The target was an aspartyl/asparaginyl beta-hydroxylase domain-containing protein from Verrucomicrobium, possibly a single domain of it. Its site consisted largely of loops and short helical stretches, with aromatic, aliphatic and charged side chains.

Target sequence: MFQHPEDYEYVSLLEAHWQAVQEEALQLDLDHFTNWPEKFLYDSGWRVFGLYGFGRKLARNCELCPQTTALIEQIDGLVTAGFSKLEPRTHIRTHCGYTNQVLRCHLPLKVPALGRCELRVGHDVRSWQPGHCLVFDDTTEHEAWNDTEEERIVLLMDVKRDPKSGAVQVPEGLLEQFKLS

The starting design was a 66-residue, three-helix minibinder: SEESESEKAVIKLLAEILEKIENGDEDVDPEEFIEKVVEALKSLPSKKAKRLLVAIAWYIIMFKKQ

Predicted starting complex, target first:
Amino acid sequence: MFQHPEDYEYVSLLEAHWQAVQEEALQLDLDHFTNWPEKFLYDSGWRVFGLYGFGRKLARNCELCPQTTALIEQIDGLVTAGFSKLEPRTHIRTHCGYTNQVLRCHLPLKVPALGRCELRVGHDVRSWQPGHCLVFDDTTEHEAWNDTEEERIVLLMDVKRDPKSGAVQVPEGLLEQFKLS
Amino acid sequence: SEESESEKAVIKLLAEILEKIENGDEDVDPEEFIEKVVEALKSLPSKKAKRLLVAIAWYIIMFKKQ
């Protein structure tokens, strides 16, 4: 379900600097983005540009976004970060996240001025407002749609509820086998 | 167990694509490989485990390809 964004210190940090984040997101070319890997979840186009995964930096991508990187690296318990783009006329079908040990945060950067572009979490529906975070528990059933002719872009993050927990890690055997450390 | 066999299938697929990336194969399509991962996991009963394994596989591919 949706949380109260004011309860999270990193929200005020992100909202204070959201236009620098927007500038970096808008400077990326389409070929920097990749399709969201679970193609069965959406119909038109859901693209992402990753900065962090499983608490680990995607260093070359972060070099393209130095101001965004400097901001998100101040966030204790950061697990995932990236730009999430919904193409015109895209529906992300109902689904759930895999762990309640994180909360999902959206910092909206570009939102269509007209038309229906919304996020449902459980029974609650919200629209994105540029520079104003939404925070939610994504293990609740949720879906999203962009029923407009313009793209929608957010900075998407997963942040641990408890920054000190060991949750949401790549298994050690995979780290060693594929030389990720 | 089905989870252990699914993990082995994902590891095998990852080894295949990462070898191609390391060899500089320009024909590598990460999206085609992730579709194979999703297919290999279709019978896994835990939706959470399936989504987590897909997320791990995607992260590993993106890390190596960047």

All structures and effects were computed by modelling, not measured. Each mutant was made from, and compared with, the best design so far, initially the starting design. Mutated positions always refer to the binder.

## Mutant 1

The mutation was F to L at position 63, in helix 3, where the ring lay against target L58 and L180. It was predicted to weaken binding greatly. The model could not place the mutant reliably, suggesting that a smaller aliphatic side chain could not replace the broad aromatic surface.

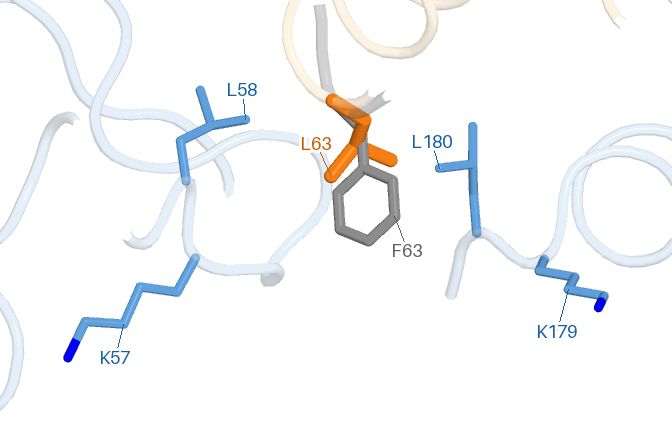
F to L at position 63 near target L58 and L180, with the old side chain gray, the new one orange and target residues blue. Dashes in these pictures mark polar contacts in a single prediction; some don't hold up in repeat predictions, and the text doesn't count them.

## Mutant 2

The mutations were A to H at position 15, L to R at 52, M to I at 62 and K to R at 64. A15 grazed target F178, L52 contacted target F54 and Y98, M62 grazed target T34 and L58, and K64 hydrogen-bonded to the target F178 backbone. With these applied, predicted binding was sharply reduced. No dependable complex emerged. Placing a charge against aromatic residues at position 52 was a plausible cause, though it was not isolated.

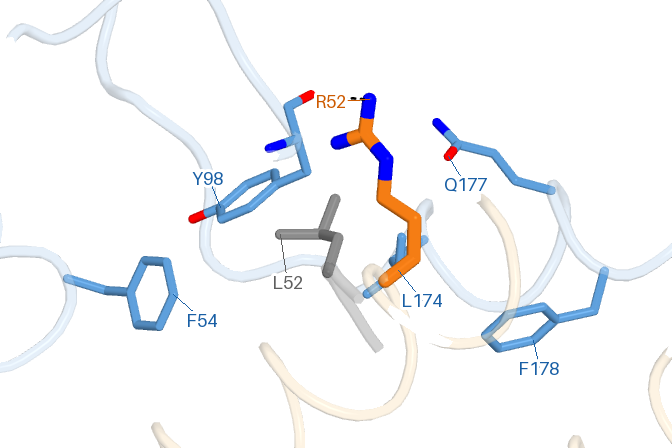
L to R at position 52, with target F54, Y98 and L174.

## Mutant 3

Helix 3 received K to I at position 48, R to Y at 51, I to E at 56 and W to S at 58. K48, I56 and W58 rested against target Y98, F54 and P37, respectively, while R51 formed a salt bridge with target E38 and a hydrogen bond to the target C96 backbone. For predicted binding, the set was very harmful. The binding mode became uncertain, perhaps because an ion pair and hydrophobic surface were removed together.

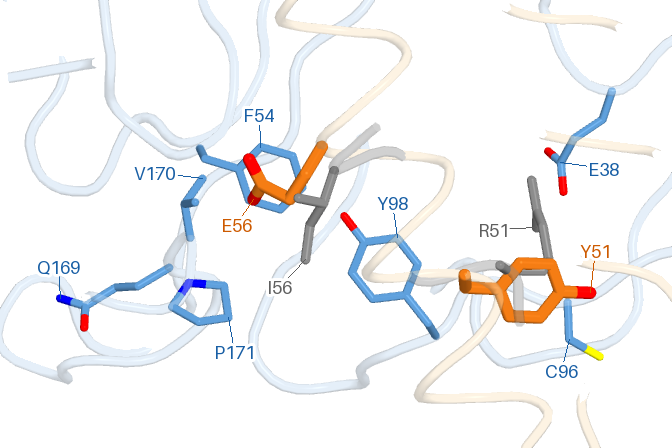
R to Y at position 51 and I to E at 56, overlaid on the earlier pose, with target E38, F54 and C96.

## Mutant 4

This mutant combined K to R at position 48, A to L at 55, I to V at 56 and M to E at 62. K48 contacted target Y98, A55 and I56 contacted target F54, and M62 lay at the edge of the interface. It seemed, in the model, to bind far less strongly than the best design so far. R48 retained target Y98, L55 traded target F54 for W36 and Y98, and V56 added target V170 and L174. Elsewhere, E31 stopped resting on target N35 and K64 lost its hydrogen bond. These shifts did not clearly explain so large a drop.

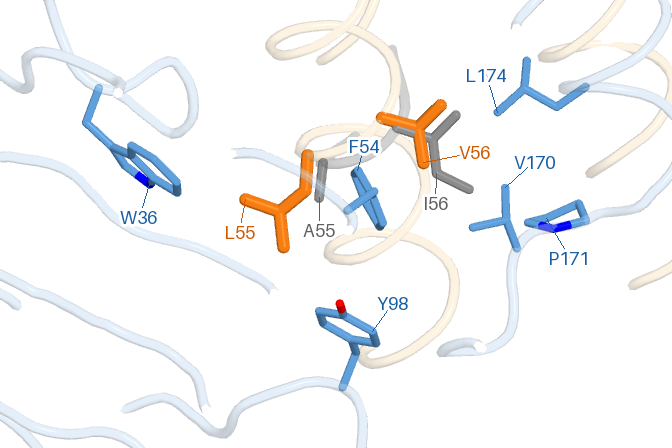
I to V at position 56 and A to L at 55, with target W36, F54, Y98 and V170.

## Mutant 5

The mutation was L to F at position 14, in helix 1, where leucine touched target F178. By prediction, it left the binder holding the target much less tightly. No trustworthy arrangement was found; the rigid ring may have crowded the target or the binder's own helices.

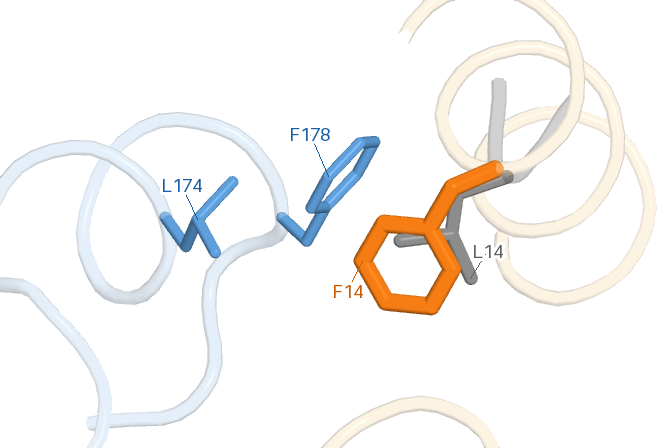
L to F at position 14, overlaid on the earlier pose, with target L174 and F178.

## Mutant 6

The mutation was L to N at position 52, which lay against target F54 and Y98. In the calculations, it appeared to compromise binding severely. The mutant had no well-defined placement. Asparagine is close to leucine in size, so its polarity probably suited this aromatic patch poorly.

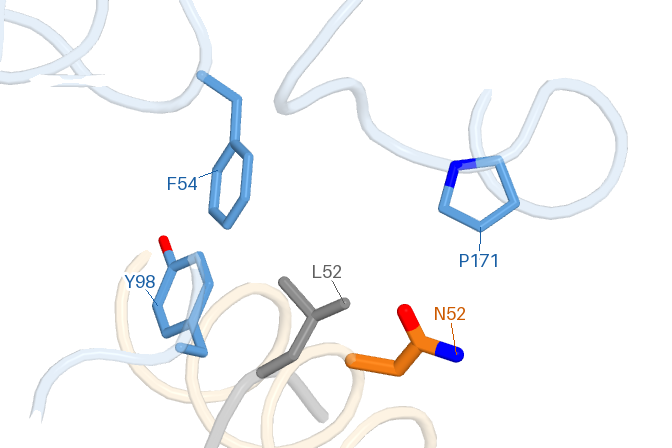
L to N at position 52, overlaid on the earlier pose, with target F54, Y98 and P171.

## Mutant 7

The mutation was V to L at position 54, in helix 3, where valine only brushed target P37 and E38. It was predicted to weaken binding markedly. The complex could not be modelled with confidence. The slight original contacts did not explain this, although leucine's different branching may have fitted poorly.

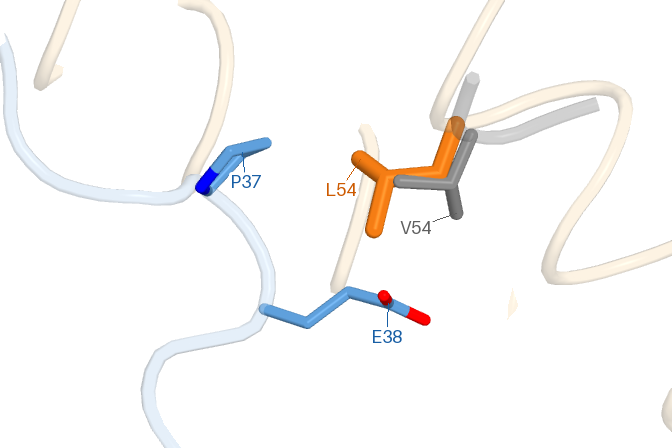
V to L at position 54, with target P37 and E38.

## Mutant 8

The mutations were E to F at position 31, E to D at 35, I to F at 56 and Q to R at 66. In helix 2, E31 hydrogen-bonded to target N35, and both glutamates paired with target K39. I56 contacted target F54, and the terminal Q66 lay along target L58 to R60, forming hydrogen bonds to the backbone. With these applied, binding was expected to be greatly reduced. No reliable pose remained. Added bulk, or a positive charge beside target R60, could have contributed.

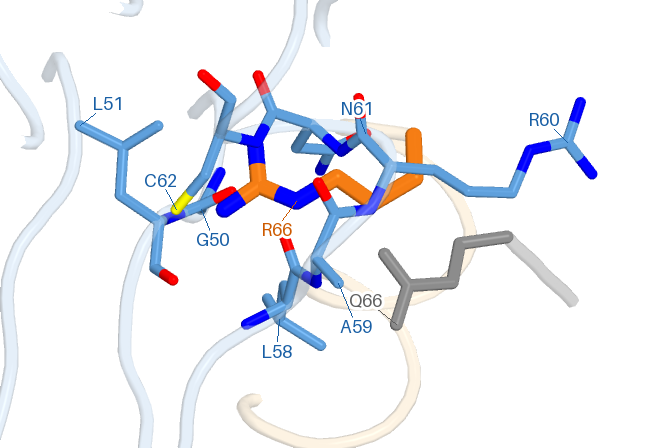
Q to R at position 66, overlaid on the earlier pose, with target L58, A59, R60 and N61.

## Mutant 9

This mutant combined N to K at position 23, E to N at 31, K to R at 48 and V to I at 54. N23 had no stable target contact, E31 engaged target N35 and K39, K48 touched target Y98, and V54 skimmed target P37 and E38. For predicted binding, the set was beneficial, and it became the best design so far. R48 added a hydrogen bond to the target Y98 backbone, and I54 settled against target E38 and F40. N31 gave up the salt bridge but still bonded to the target N35 backbone, while K23 made no lasting contact. Isoleucine extends valine while keeping its branching, which may explain the contrast with leucine, but no mutation could be credited individually.

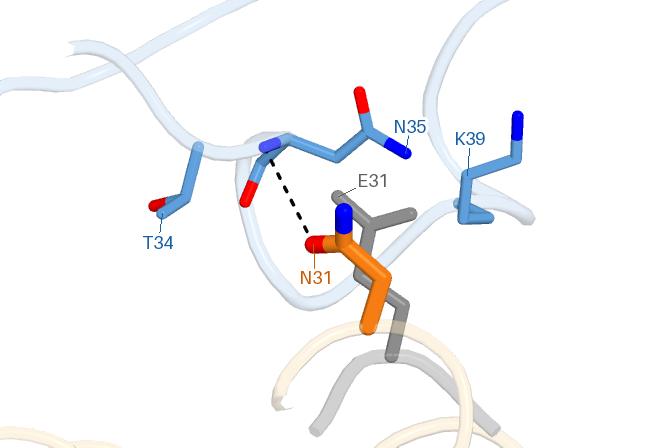
E to N at position 31, with target T34, N35 and K39.

## Mutant 10

The mutations were L to V at position 18, A to L at 55, I to A at 56 and M to E at 62. L18 contacted target F178, A55 target F54 and Y98, and I56 target F54 and L174; M62 remained peripheral. The mutant was predicted to bind about as strongly as the best design so far and was not kept. V18 retained its contact, L55 exchanged target F54 for W36, A56 exchanged target L174 for P171, and E62 stayed marginal. Gains and losses of hydrophobic surface may have cancelled.

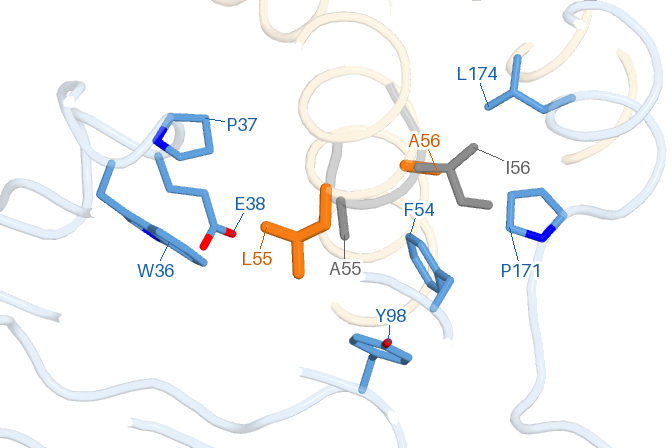
I to A at position 56 and A to L at 55, with target W36, F54, Y98 and P171.

## Mutant 11

The mutation was R to E at position 51, where arginine paired with target E38 and bonded to the target C96 backbone. According to the model, it left the binder attached far less tightly. No credible complex was obtained. Glutamate would be expected to repel target E38 and could not donate the hydrogen bond.

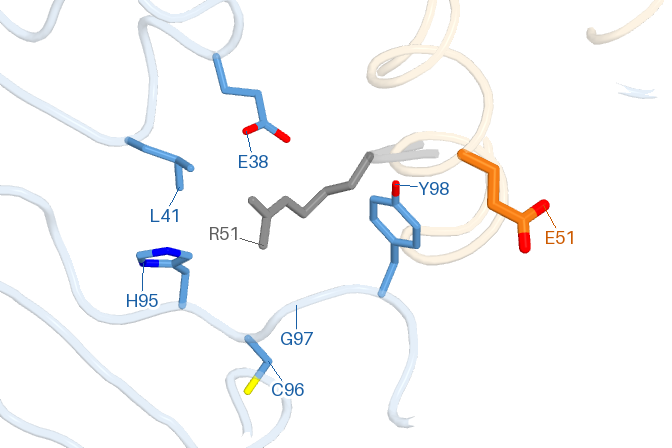
R to E at position 51, overlaid on the earlier pose, with target E38, C96 and Y98.

## Mutant 12

The mutation was A to L at position 55, where alanine touched target F54 and Y98. In the calculations, it appeared to boost binding, and it was carried forward. L55 kept both contacts and reached target W36, probably filling space among the aromatic rings. Helix 1 lost contact with target F178, which I56 now met, and gained contacts with target G173 and L174. The same leucine had brought no net benefit in mutants 4 and 10, where it missed target F54 and accompanied mutations at positions 56 and 62, among others.

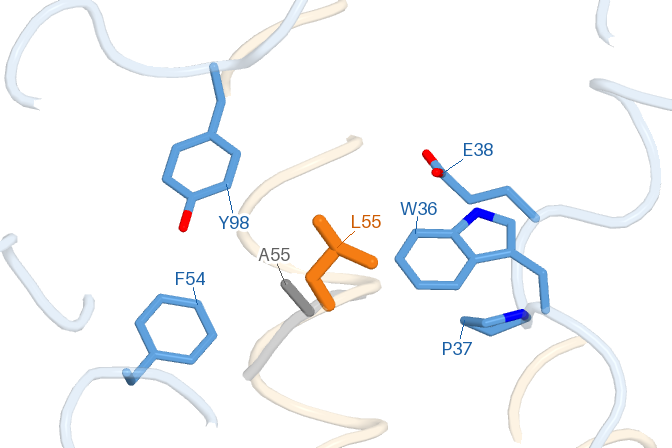
A to L at position 55, with target W36, F54 and Y98.

## Mutant 13

The mutations were R to L at position 48, L to F at 55, W to F at 58 and Q to E at 66. R48 bonded to target Y98, L55 sat among the target's aromatic residues, W58 covered target P37 and V48, and Q66 bonded to the backbone of target A59, R60 and N61. Together they were predicted to weaken binding greatly. L48 lost the hydrogen bond, F55 left target F54 and Y98 for P37 and E38, and E66 bonded only to target A59. F58 kept its partners. Lost backbone bonds and a poorer fit at position 55 were both plausible causes.

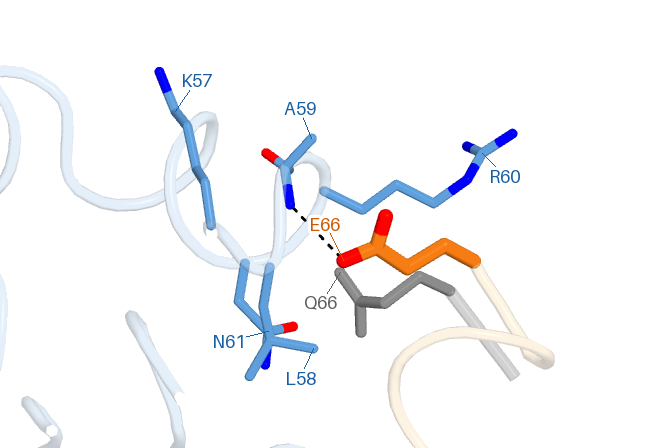
Q to E at position 66, with target L58, A59, R60 and N61.

## Mutant 14

The mutation was I to W at position 34, in helix 2, where isoleucine rested on target P37. With it applied, modelled binding was strongly reduced. W34 still touched the proline, but N31 lost its backbone hydrogen bond and helix 1 returned to target F178. The large indole probably displaced the binder.

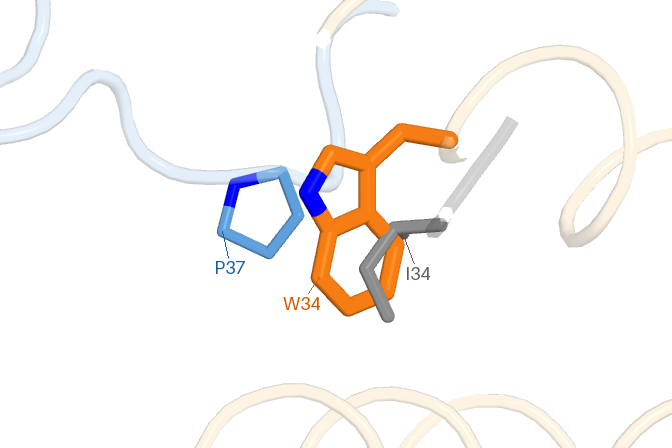
I to W at position 34, with target P37.

## Mutant 15

This mutant combined E to T at position 7, L to I at 52, I to W at 60 and M to I at 62. E7 brushed target P171 and G173, L52 contacted target F54, Y98 and P171, I60 met target Q177 and F178, and M62 grazed target T34 and L58. For predicted binding, the set was highly detrimental. I52 traded target F54 for V170, W60 lost target Q177, I62 leaned on target L58, and T7 stayed marginal. Altered shape at 52 or bulk at 60 may have disturbed the fit.

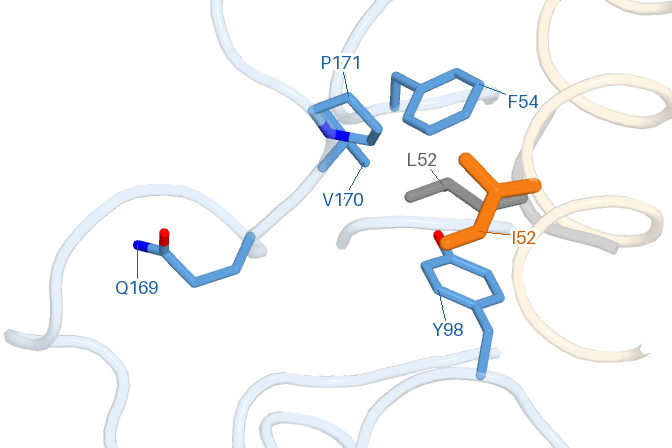
L to I at position 52, with target F54, Y98, V170 and P171.

## Mutant 16

The mutation was E to D at position 35, which by then had no persistent target contact. The mutant seemed, computationally, to bind about as strongly as the best design so far and was not adopted. D35 formed a salt bridge with target K39, but an ion pair at the rim may add little because water competes for both charges.

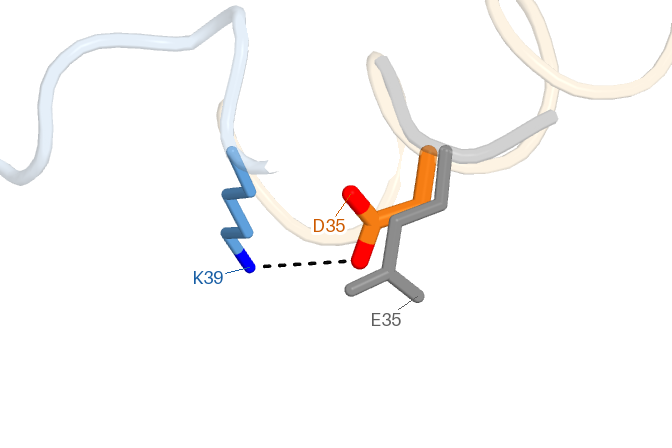
E to D at position 35, with target K39.

## Mutant 17

The mutations were R to E at position 51, L to A at 53, K to E at 64 and Q to T at 66. R51 engaged target E38 and C96, L53 touched target P171, K64 skimmed target S181, and Q66 followed target L58 to N61. By prediction, they left the binder holding the target far less tightly. Its placement was unresolved. The charge reversal at 51, damaging alone in mutant 11, was probably sufficient.

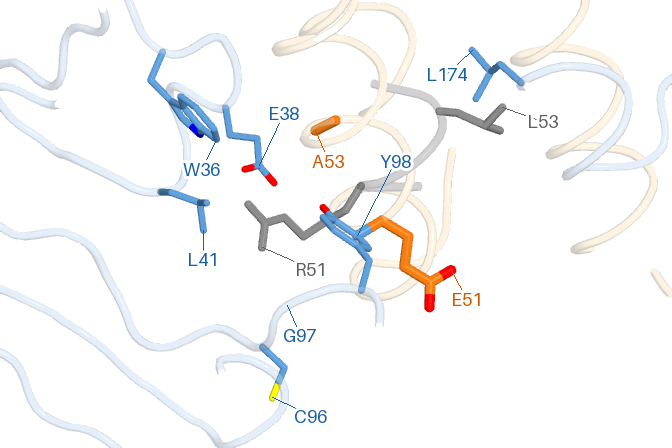
R to E at position 51 and L to A at 53, with target E38, C96 and L174.

## Final design and preferences of the site

The best design overall was mutant 12, carrying K23, N31, R48, I54 and L55. Its interface was modelled confidently, and its predicted binding was far better than that of the starting design.

Final sequence: SEESESEKAVIKLLAEILEKIEKGDEDVDPNEFIEKVVEALKSLPSKRAKRLLILIAWYIIMFKKQ

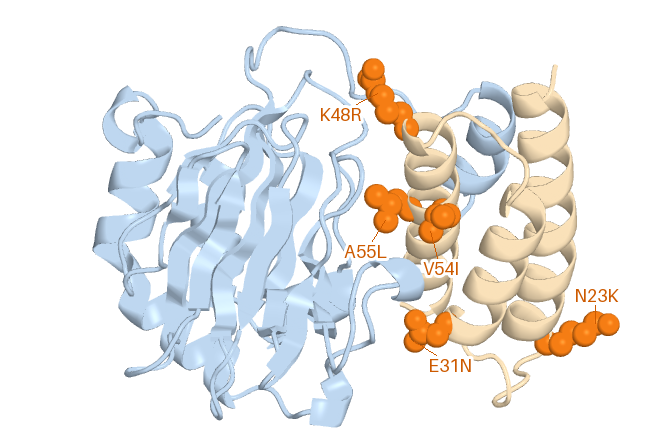
The final complex, with the target pale blue, the binder pale orange and side chains differing from the start as orange spheres.

The predictions favored an interface carried mainly by helix 3. Single mutations supported arginine at position 51, facing target E38 and the C96 backbone; leucine at 52 and 55, against the aromatic patch of target W36, F54 and Y98; and phenylalanine at 63, near target L58. R48 and I54 were favored only as part of a group. I56, W58, Y59 and I60 supplied further hydrophobic surface and Q66 supplied backbone hydrogen bonds, though none was tested alone.

The predictions disfavored an acid at 51, a polar residue at 52, leucine in place of the ring at 63 or the valine at 54, and aromatic bulk at 14 or 34. An added salt bridge to target K39 brought no evident gain. Overall, they favored closely fitted hydrophobic side chains with a well-placed arginine beside them.